Biochemist: Which surface does this nanobody cover on its target, an acyl carrier protein from Gammaproteobacteria?

The target is: MSQLRVSEDSITQFVLEKLAIRTAIPLKDLTEDTLFSDIGVDSLKAVLICGYLEDEYELEIDPSLMFKHQSAKQVAKALIELMQGDGK

The starting nanobody is: EVQLLESGGGLVQPGGSLRLSCAASGRSLSGSNMAWFRQAPGKERELVSEIQKNGRAYYADSVKGRFTISRDNSKNTLYLQMNSLKPEDTAVYYCNADESPYGRSVNYWGQGTLVTVSS

This is the structural model for those sequences.
């Protein structure tokens, strides 16, 4: 599998899909810039999302990731930067 | 082709216990995250508990210490042990399986089982 298949957009979509189910907000009503605080992302949902990201992208993710970043786009950017730092 | 079938709901007095089951068919769900959601009349669906494929279990604050999620992969079955039930736990409980082949979520839902906690 190519290391370049993963993108900021694909990570963003992944996060939004997981959130839509767990917040009961239709995916069409979520955007990459939607603030987690506006849609009821609590500590439970944040921890779950971190676990999904670690599993999907085979990373070790600091649990604080979802608390340091306010939107799916910001989380995706942070993961891309982490992957670039580890891709050597 | 994946089908989820909940059972074990019913009428119970406050303080009582129930054990919900969700039997999966079609294929093994050992690679899926599985969860219980519930929806009370007039309210939005809410996550109750999730067990991830790595075996870690998570709970909403409202049920911590009272509910226990577990799975038996050999029986392809998800469980929710509900103890110390309160009237506020009255809802239709739904089984969910969530998997992400190639980064896209695929979700399967059961039909729901009604839990009523009332004196």
């Amino acid at each position: 599998m190519s290391q370049l298949r993963v993108s900021e957009d694909s990570i963003t979509q992944f996060v939004l899909e997981k959130l839509a189910i767990r917040t009961a907000i239709p995916l069409k009503d979520l955007t990459e810039d939607t603030l987690f605080s506006d849609i009821g992302v609590d500590s439970l949902k944040a921890v779950l999302i971190c676990g999904y990201l670690e599993d999907e992208y085979e990373l070790e993710i600091d649990p604080s990731l979802m608390f340091k970043h306010q939107s799916a786009k910001q989380v995706a950017k942070a993961l891309i930067e982490l992957m670039q730092g580890d891709g050597k | 082709e994946v089908q989820l079938l909940e059972s074990g709901g019913g009428l119970v007095q406050p303080g009582g216990s129930l054990r919900l089951s969700c039997a999966a068919s079609g294929r093994s769900l050992s690679g899926s995250n599985m969860a219980w959601f519930r929806q009370a009349p007039g309210k939005e669906r809410e996550l109750v508990s999730e067990i991830q494929k790595n075996g870690r279990a998570y709970y909403a604050d409202s049920v911590k210490g009272r509910f226990t999620i577990s799975r038996d992969n050999s029986k392809n079955t998800l469980y929710l042990q509900m103890n110390s039930l309160k009237p506020e736990d009255t809802a239709v409980y739904y089984c969910n399986a969530d998997e992400s082949p190639y980064g896209r979520s695929v979700n399967y839902w059961g039909q729901g089982t009604l839990v009523t906690v009332s004196s």

Structural biologist: A mostly helical face that mixes charged and hydrophobic side chains. All structures and binding outcomes here are computed, with no experiment behind them. Numbering is sequential along each chain, not an antibody scheme.

The binder's F37, N107 and W109 gather around target I21, while its Y58 covers target L44, V47 and L48. Salt bridges join binder E50 to target R22, D98 to target K18 and R22, K53 to target D55, and R104 to target E17. This design begins as the current lead.

Biochemist: What verdict would you give the binder replacements Y102E+R104S?

Structural biologist: Unfavourable; predicted binding falls sharply. In CDR3, the short serine gives up arginine's packing and salt bridge with target E17, and E102 loses tyrosine's faint contact with target R5. Binder R45 and K53 also lose polar contacts, so the disturbance seems to spread beyond the loop.

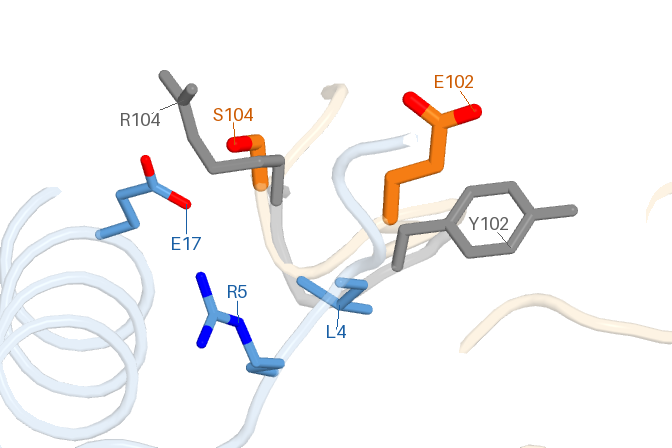
Y102E+R104S near target R5 and E17, with old side chains gray, new ones orange and target residues blue. Dashes in these pictures mark polar contacts in a single prediction; some don't hold up in repeat predictions, and the text doesn't count them.

Biochemist: What happens to binding with Q52R+Y102D?

Structural biologist: It is predicted to get much weaker. In CDR2, R52 turns a marginal contact into a salt bridge with target D55 and a hydrogen bond to the target's G51 backbone, while D102 makes no steady contact. But binder K53 loses its own bridge to D55, and D98 its bridge to target R22, which may outweigh the gains.

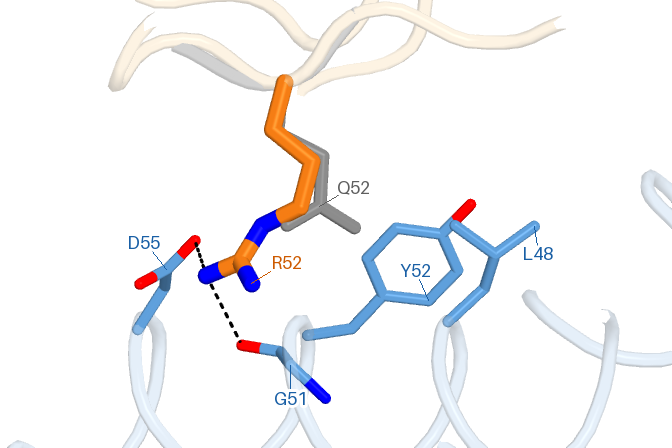
Q52R beside target G51, Y52 and D55.

Biochemist: Is E50K+G103L+R104N tolerated without loss of affinity?

Structural biologist: No, predicted affinity drops steeply, and no reliable binding pose emerges. E50 in CDR2 normally pairs with target R22 and hydrogen-bonds to target Y52. Lysine could repel that arginine, though the two CDR3 replacements may contribute.

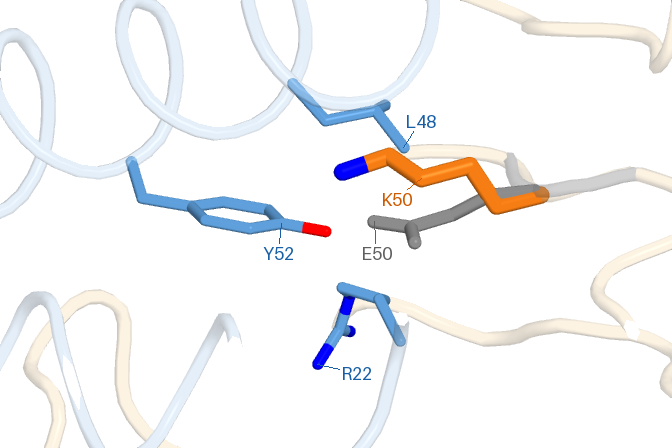
E50K laid onto the earlier pose, with target R22, L48 and Y52.

Biochemist: How would you judge D98V+S100D+R104S?

Structural biologist: Unfavourably; modelled binding is far weaker. These are all in CDR3. V98 rests against target I21 but gives up the bridges to K18 and R22. D100 trades serine's hydrogen bond to target K18 for a salt bridge, apparently too little compensation when S104 only grazes target E17 and framework residues F37 and W109 leave I21.

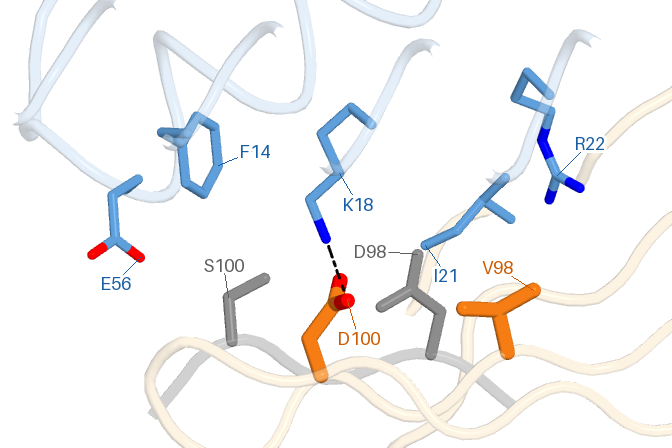
D98V+S100D near target K18, I21 and R22.

Biochemist: What if we go with D98A+R104Y?

Structural biologist: Expected binding weakens greatly, with no dependable pose. Both new side chains are neutral, so neither can keep the old salt bridges to target K18, R22 and E17, a plausible cause.

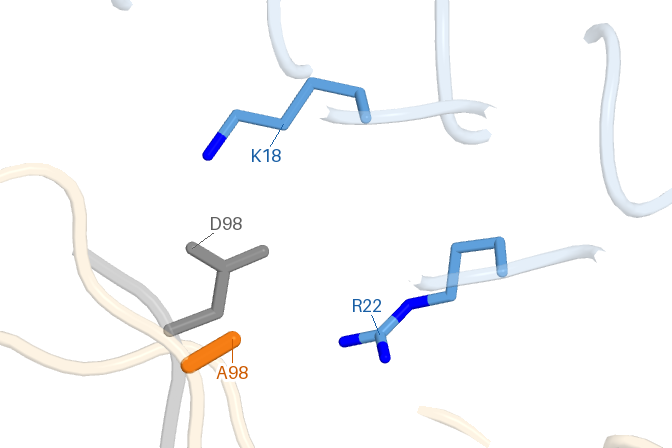
D98A beside target K18 and R22.

Biochemist: Does affinity hold with S100D+N107H?

Structural biologist: No, computed affinity is much lower, and the binder's placement is uncertain. The mutant alters a hydrogen bond to target K18 and CDR3 packing against target I21. Histidine might fit poorly, or a second acid near binder D98 might unsettle the loop.

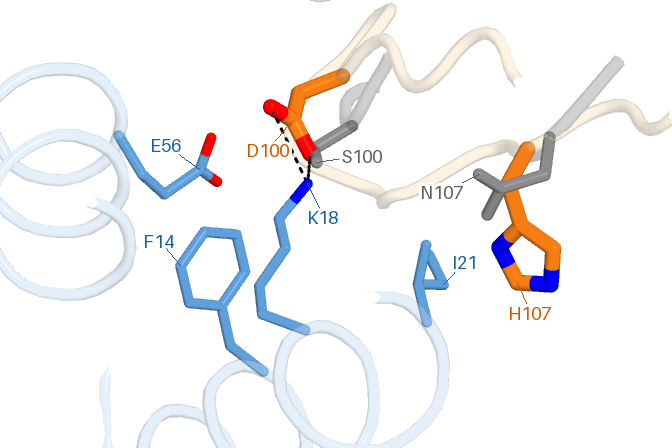
S100D+N107H near target K18 and I21.

Biochemist: Your verdict on Y58W+Y102L?

Structural biologist: Unfavourable; predicted binding goes far down. W58 in CDR2 covers target L44, V47 and L48 just as tyrosine does, and L102 remains peripheral. Binder R104 loses its packing against target E17, but the contacts don't really explain so large a drop.

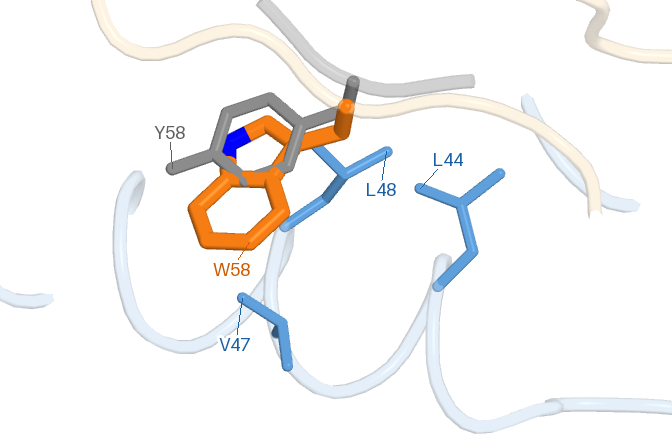
Y58W against target L44, V47 and L48.

Biochemist: What does Y59I+D98S+N107L do to binding?

Structural biologist: It becomes far weaker in the prediction, without a trustworthy pose. Y59 in CDR2 only brushes target L44, so I suspect the loss of D98's charge or altered packing between position 107 and target I21. The starting design remains the current lead.

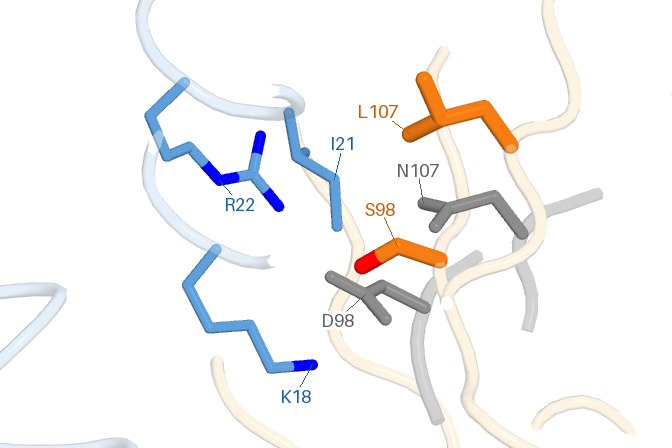
D98S+N107L near target K18, I21 and R22.

Biochemist: Is N33D+Q52R+Y58F tolerated?

Structural biologist: Yes, and predicted affinity even improves, making this the current lead. Where glutamine hardly engages, binder R52 lies against target Y52 and bridges to D55, this time with binder K53 keeping its bridge. F58 sheds a hydroxyl and still covers target V47 and L48, a reasonable match for nonpolar side chains. Position 33 in CDR1 only skims target Y52 before and after. The added bridge may help, but Q52R also appears in an earlier losing mutant, so no single replacement earns the credit.

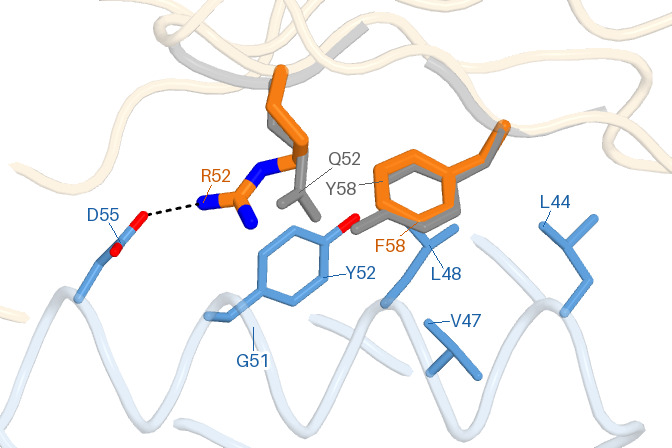
Q52R+Y58F with target V47, L48, Y52 and D55.

Biochemist: What verdict does S100V+R104H get on that background?

Structural biologist: Favourable; modelled binding goes up, and both replacements join the current lead. V100 exchanges a hydrogen bond to target K18 for hydrophobic contact with target F14. H104 still lies against target E17, with a hydrogen bond replacing the salt bridge, which suggests that arginine is dispensable there. Binder S105 gains packing against K18, while G103 loses a backbone hydrogen bond to target E56. Better packing along the helix could explain the gain, though the two replacements can't be separated.

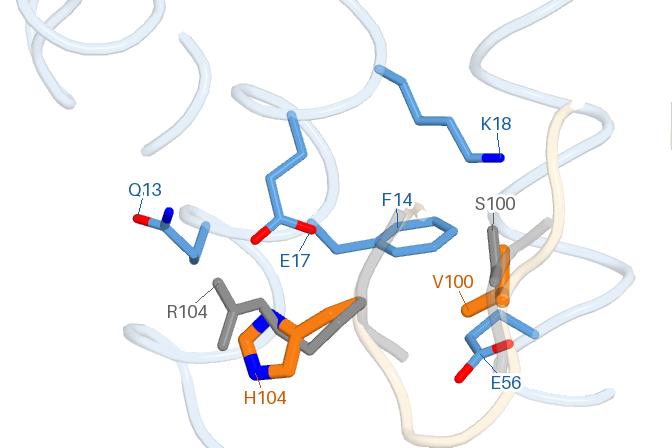
S100V+R104H with target F14, E17 and K18.

Biochemist: What happens if we add E50A+F58T?

Structural biologist: Predicted binding gets much weaker, and the binder adopts a different pose. Alanine loses glutamate's contacts with target R22, L48 and Y52. T58 meets target V47 and P63, whereas the current lead's ring spans L44, V47 and L48. Shrinking both side chains probably removes what holds CDR2 in position.

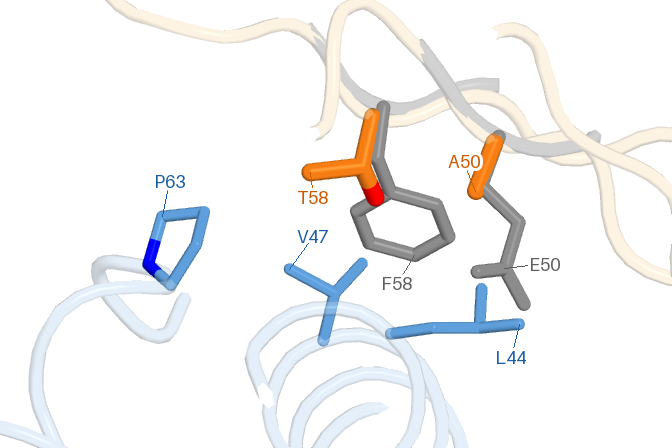
E50A+F58T near target L44, V47 and P63, with the old binder laid onto the new pose.

Biochemist: Can the binder take D33I+F58P+S105Y and keep its affinity?

Structural biologist: No, the predicted loss is large, and no pose is convincing. Proline removes the aromatic cover over target L44, V47 and L48 and may distort the binder's strand. Tyrosine could also crowd target E17 and K18, where the small S105 sits. Binder D33 has little contact to lose.

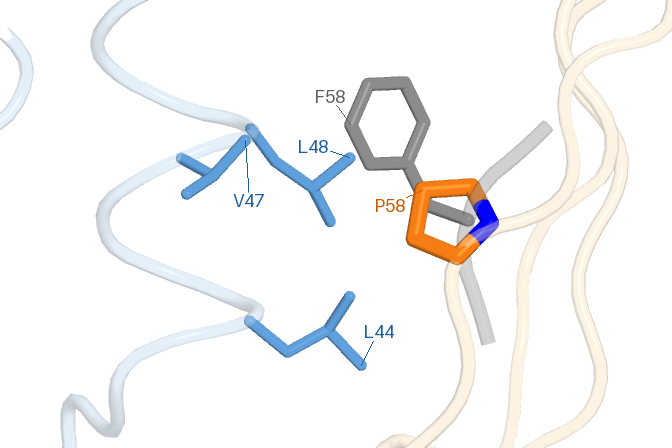
F58P beside target L44, V47 and L48.

Biochemist: How do you rate R52K+F58M+N96A?

Structural biologist: Unfavourable; computed binding falls a long way, leaving the pose unresolved. Lysine keeps the charge but lacks arginine's flat end group, which may suit target Y52 and D55. Methionine is hydrophobic but offers no ring to the target's L48 patch. N96 in CDR3 scarcely reaches target I21, though it could support the loop.

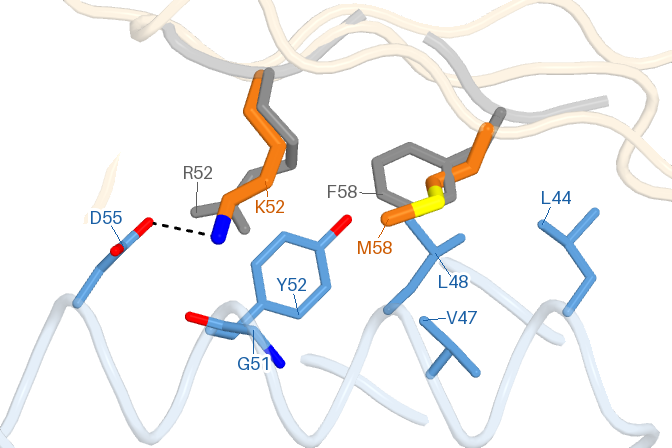
R52K+F58M near target V47, L48, Y52 and D55.

Biochemist: Where does binding go with E50Q+F58I+D98N?

Structural biologist: Far down in the prediction, with no reliable placement. The amides roughly preserve shape but neutralize both binder partners of target R22, hinting that charge matters there. The simultaneous loss of the F58 ring clouds that reading.

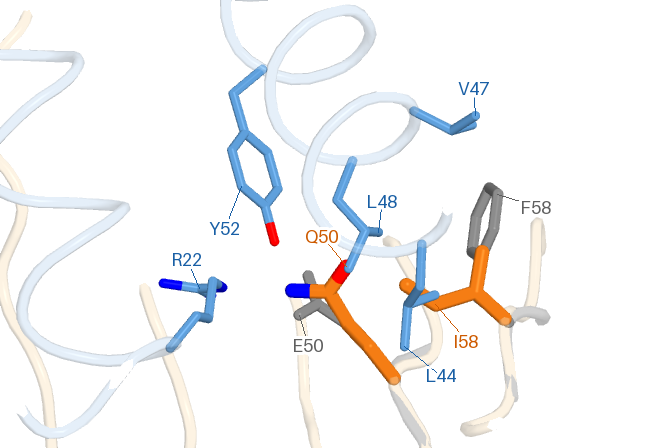
E50Q+F58I laid onto the earlier pose, with target R22, L44, L48 and Y52.

Biochemist: Is affinity preserved with Y59A+S105I?

Structural biologist: No, it is predicted to fall heavily. I105 keeps the backbone hydrogen bond to target E17 and extends its packing from K18 to F14 and E17, while A59 loses a faint contact with target L44. Binder R52 and V100 gain contacts too, but framework F37 comes off target I21, and R45 off I21 and A24. Those framework losses may cost more than the loops gain.

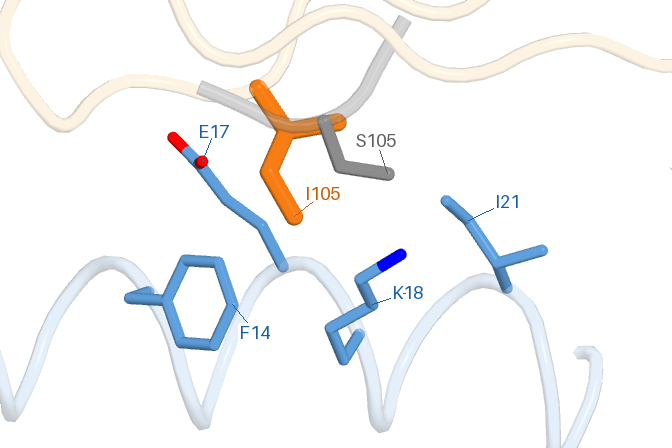
S105I with target F14, E17, K18 and I21.

Biochemist: What is your call on R52V+N96V+H104Y?

Structural biologist: Unfavourable; expected binding is much poorer and the pose uncertain. V52 cannot form arginine's bridge to target D55, and the longer Y104 may miss histidine's hydrogen bond to target E17. The part played by N96V is unclear.

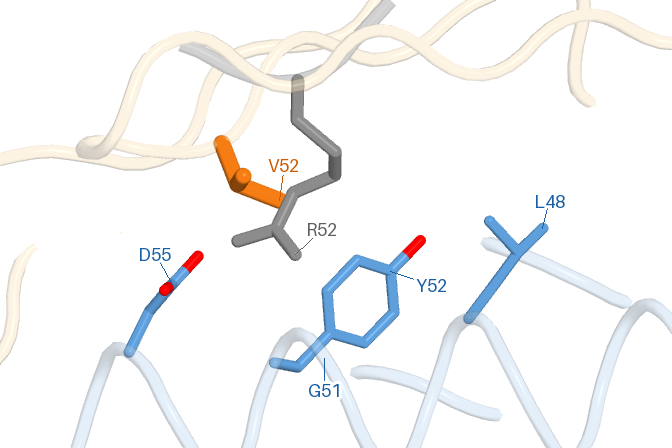
R52V beside target Y52 and D55.

Biochemist: How does binding respond to F58G+G103R?

Structural biologist: It weakens greatly in the model, with no credible pose. Glycine leaves no side chain to cover target L44, V47 and L48. Binder G103 lies at the fringe of target F14, E17 and E56, where arginine might find an acid but could also strain the loop.

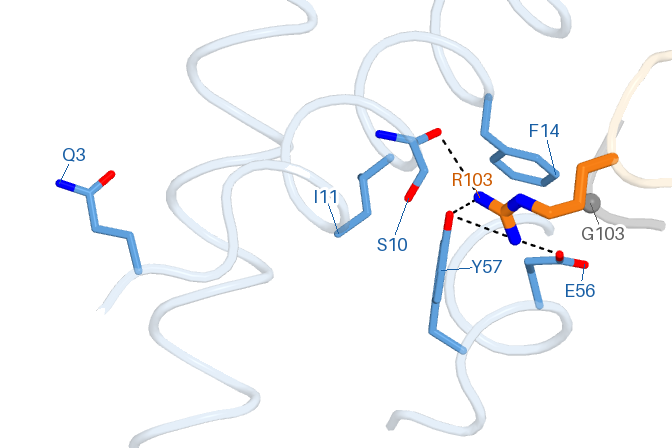
G103R near target F14, E56 and Y57.

Biochemist: Is E50F+N107I tolerated without losing affinity?

Structural biologist: No, modelled affinity is far lower, and the binder can't be placed with confidence. Phenylalanine might seem suited to target L48 and Y52, but it cannot replace the salt bridge to R22. I107 also changes a contact with target I21, so either replacement could be responsible.

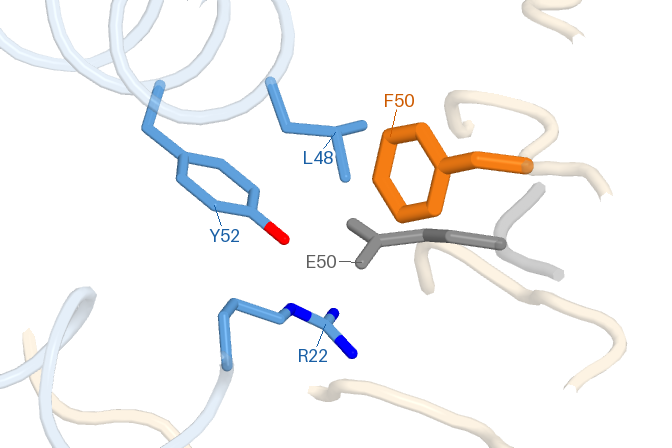
E50F beside target R22, L48 and Y52.

Biochemist: What verdict would you give D33E+K53E+G103L?

Structural biologist: Unfavourable; predicted binding drops sharply, with no settled pose. K53E in CDR2 puts an acid where lysine pairs with target D55, probably turning attraction into repulsion. Binder D33 and G103 make only glancing contacts, though larger residues could disturb their loops.

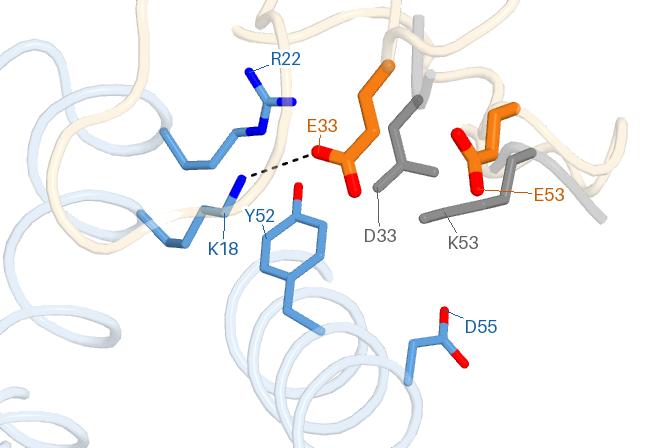
D33E+K53E with target K18, R22, Y52 and D55.

Biochemist: Which design comes out best overall?

Structural biologist: The current lead, carrying N33D+Q52R+Y58F+S100V+R104H. Its predicted binding is far better than the starting design's, and its interface is modelled with confidence.

Its sequence is: EVQLLESGGGLVQPGGSLRLSCAASGRSLSGSDMAWFRQAPGKERELVSEIRKNGRAFYADSVKGRFTISRDNSKNTLYLQMNSLKPEDTAVYYCNADEVPYGHSVNYWGQGTLVTVSS

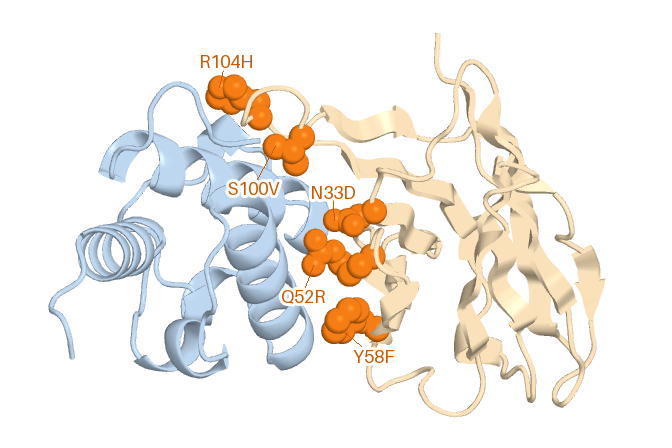
The final complex, with the target pale blue, the binder pale orange and side chains that differ from the start as orange spheres.

Biochemist: So what does this target want from a binder?

Structural biologist: The predictions favour matched charges beside well-covered hydrophobic patches, though every mutant combines replacements, so individual preferences are inferred. They favour acids at binder positions 50 and 98 for target R22 and K18, and binder R52 and K53 for target D55. Position 58 suits a phenylalanine-sized ring over target L44, V47 and L48. In CDR3, they favour a small hydrophobic residue at 100 for target F14, a side chain at 104 that both packs against and hydrogen-bonds to target E17, and serine at 105. Binder F37, R45, N107 and W109 stay seated around target I21.

They disfavour neutralizing or reversing the charges facing target R22 and D55, removing the ring at binder position 58, and adding loop contacts at the expense of the framework's hold on target I21.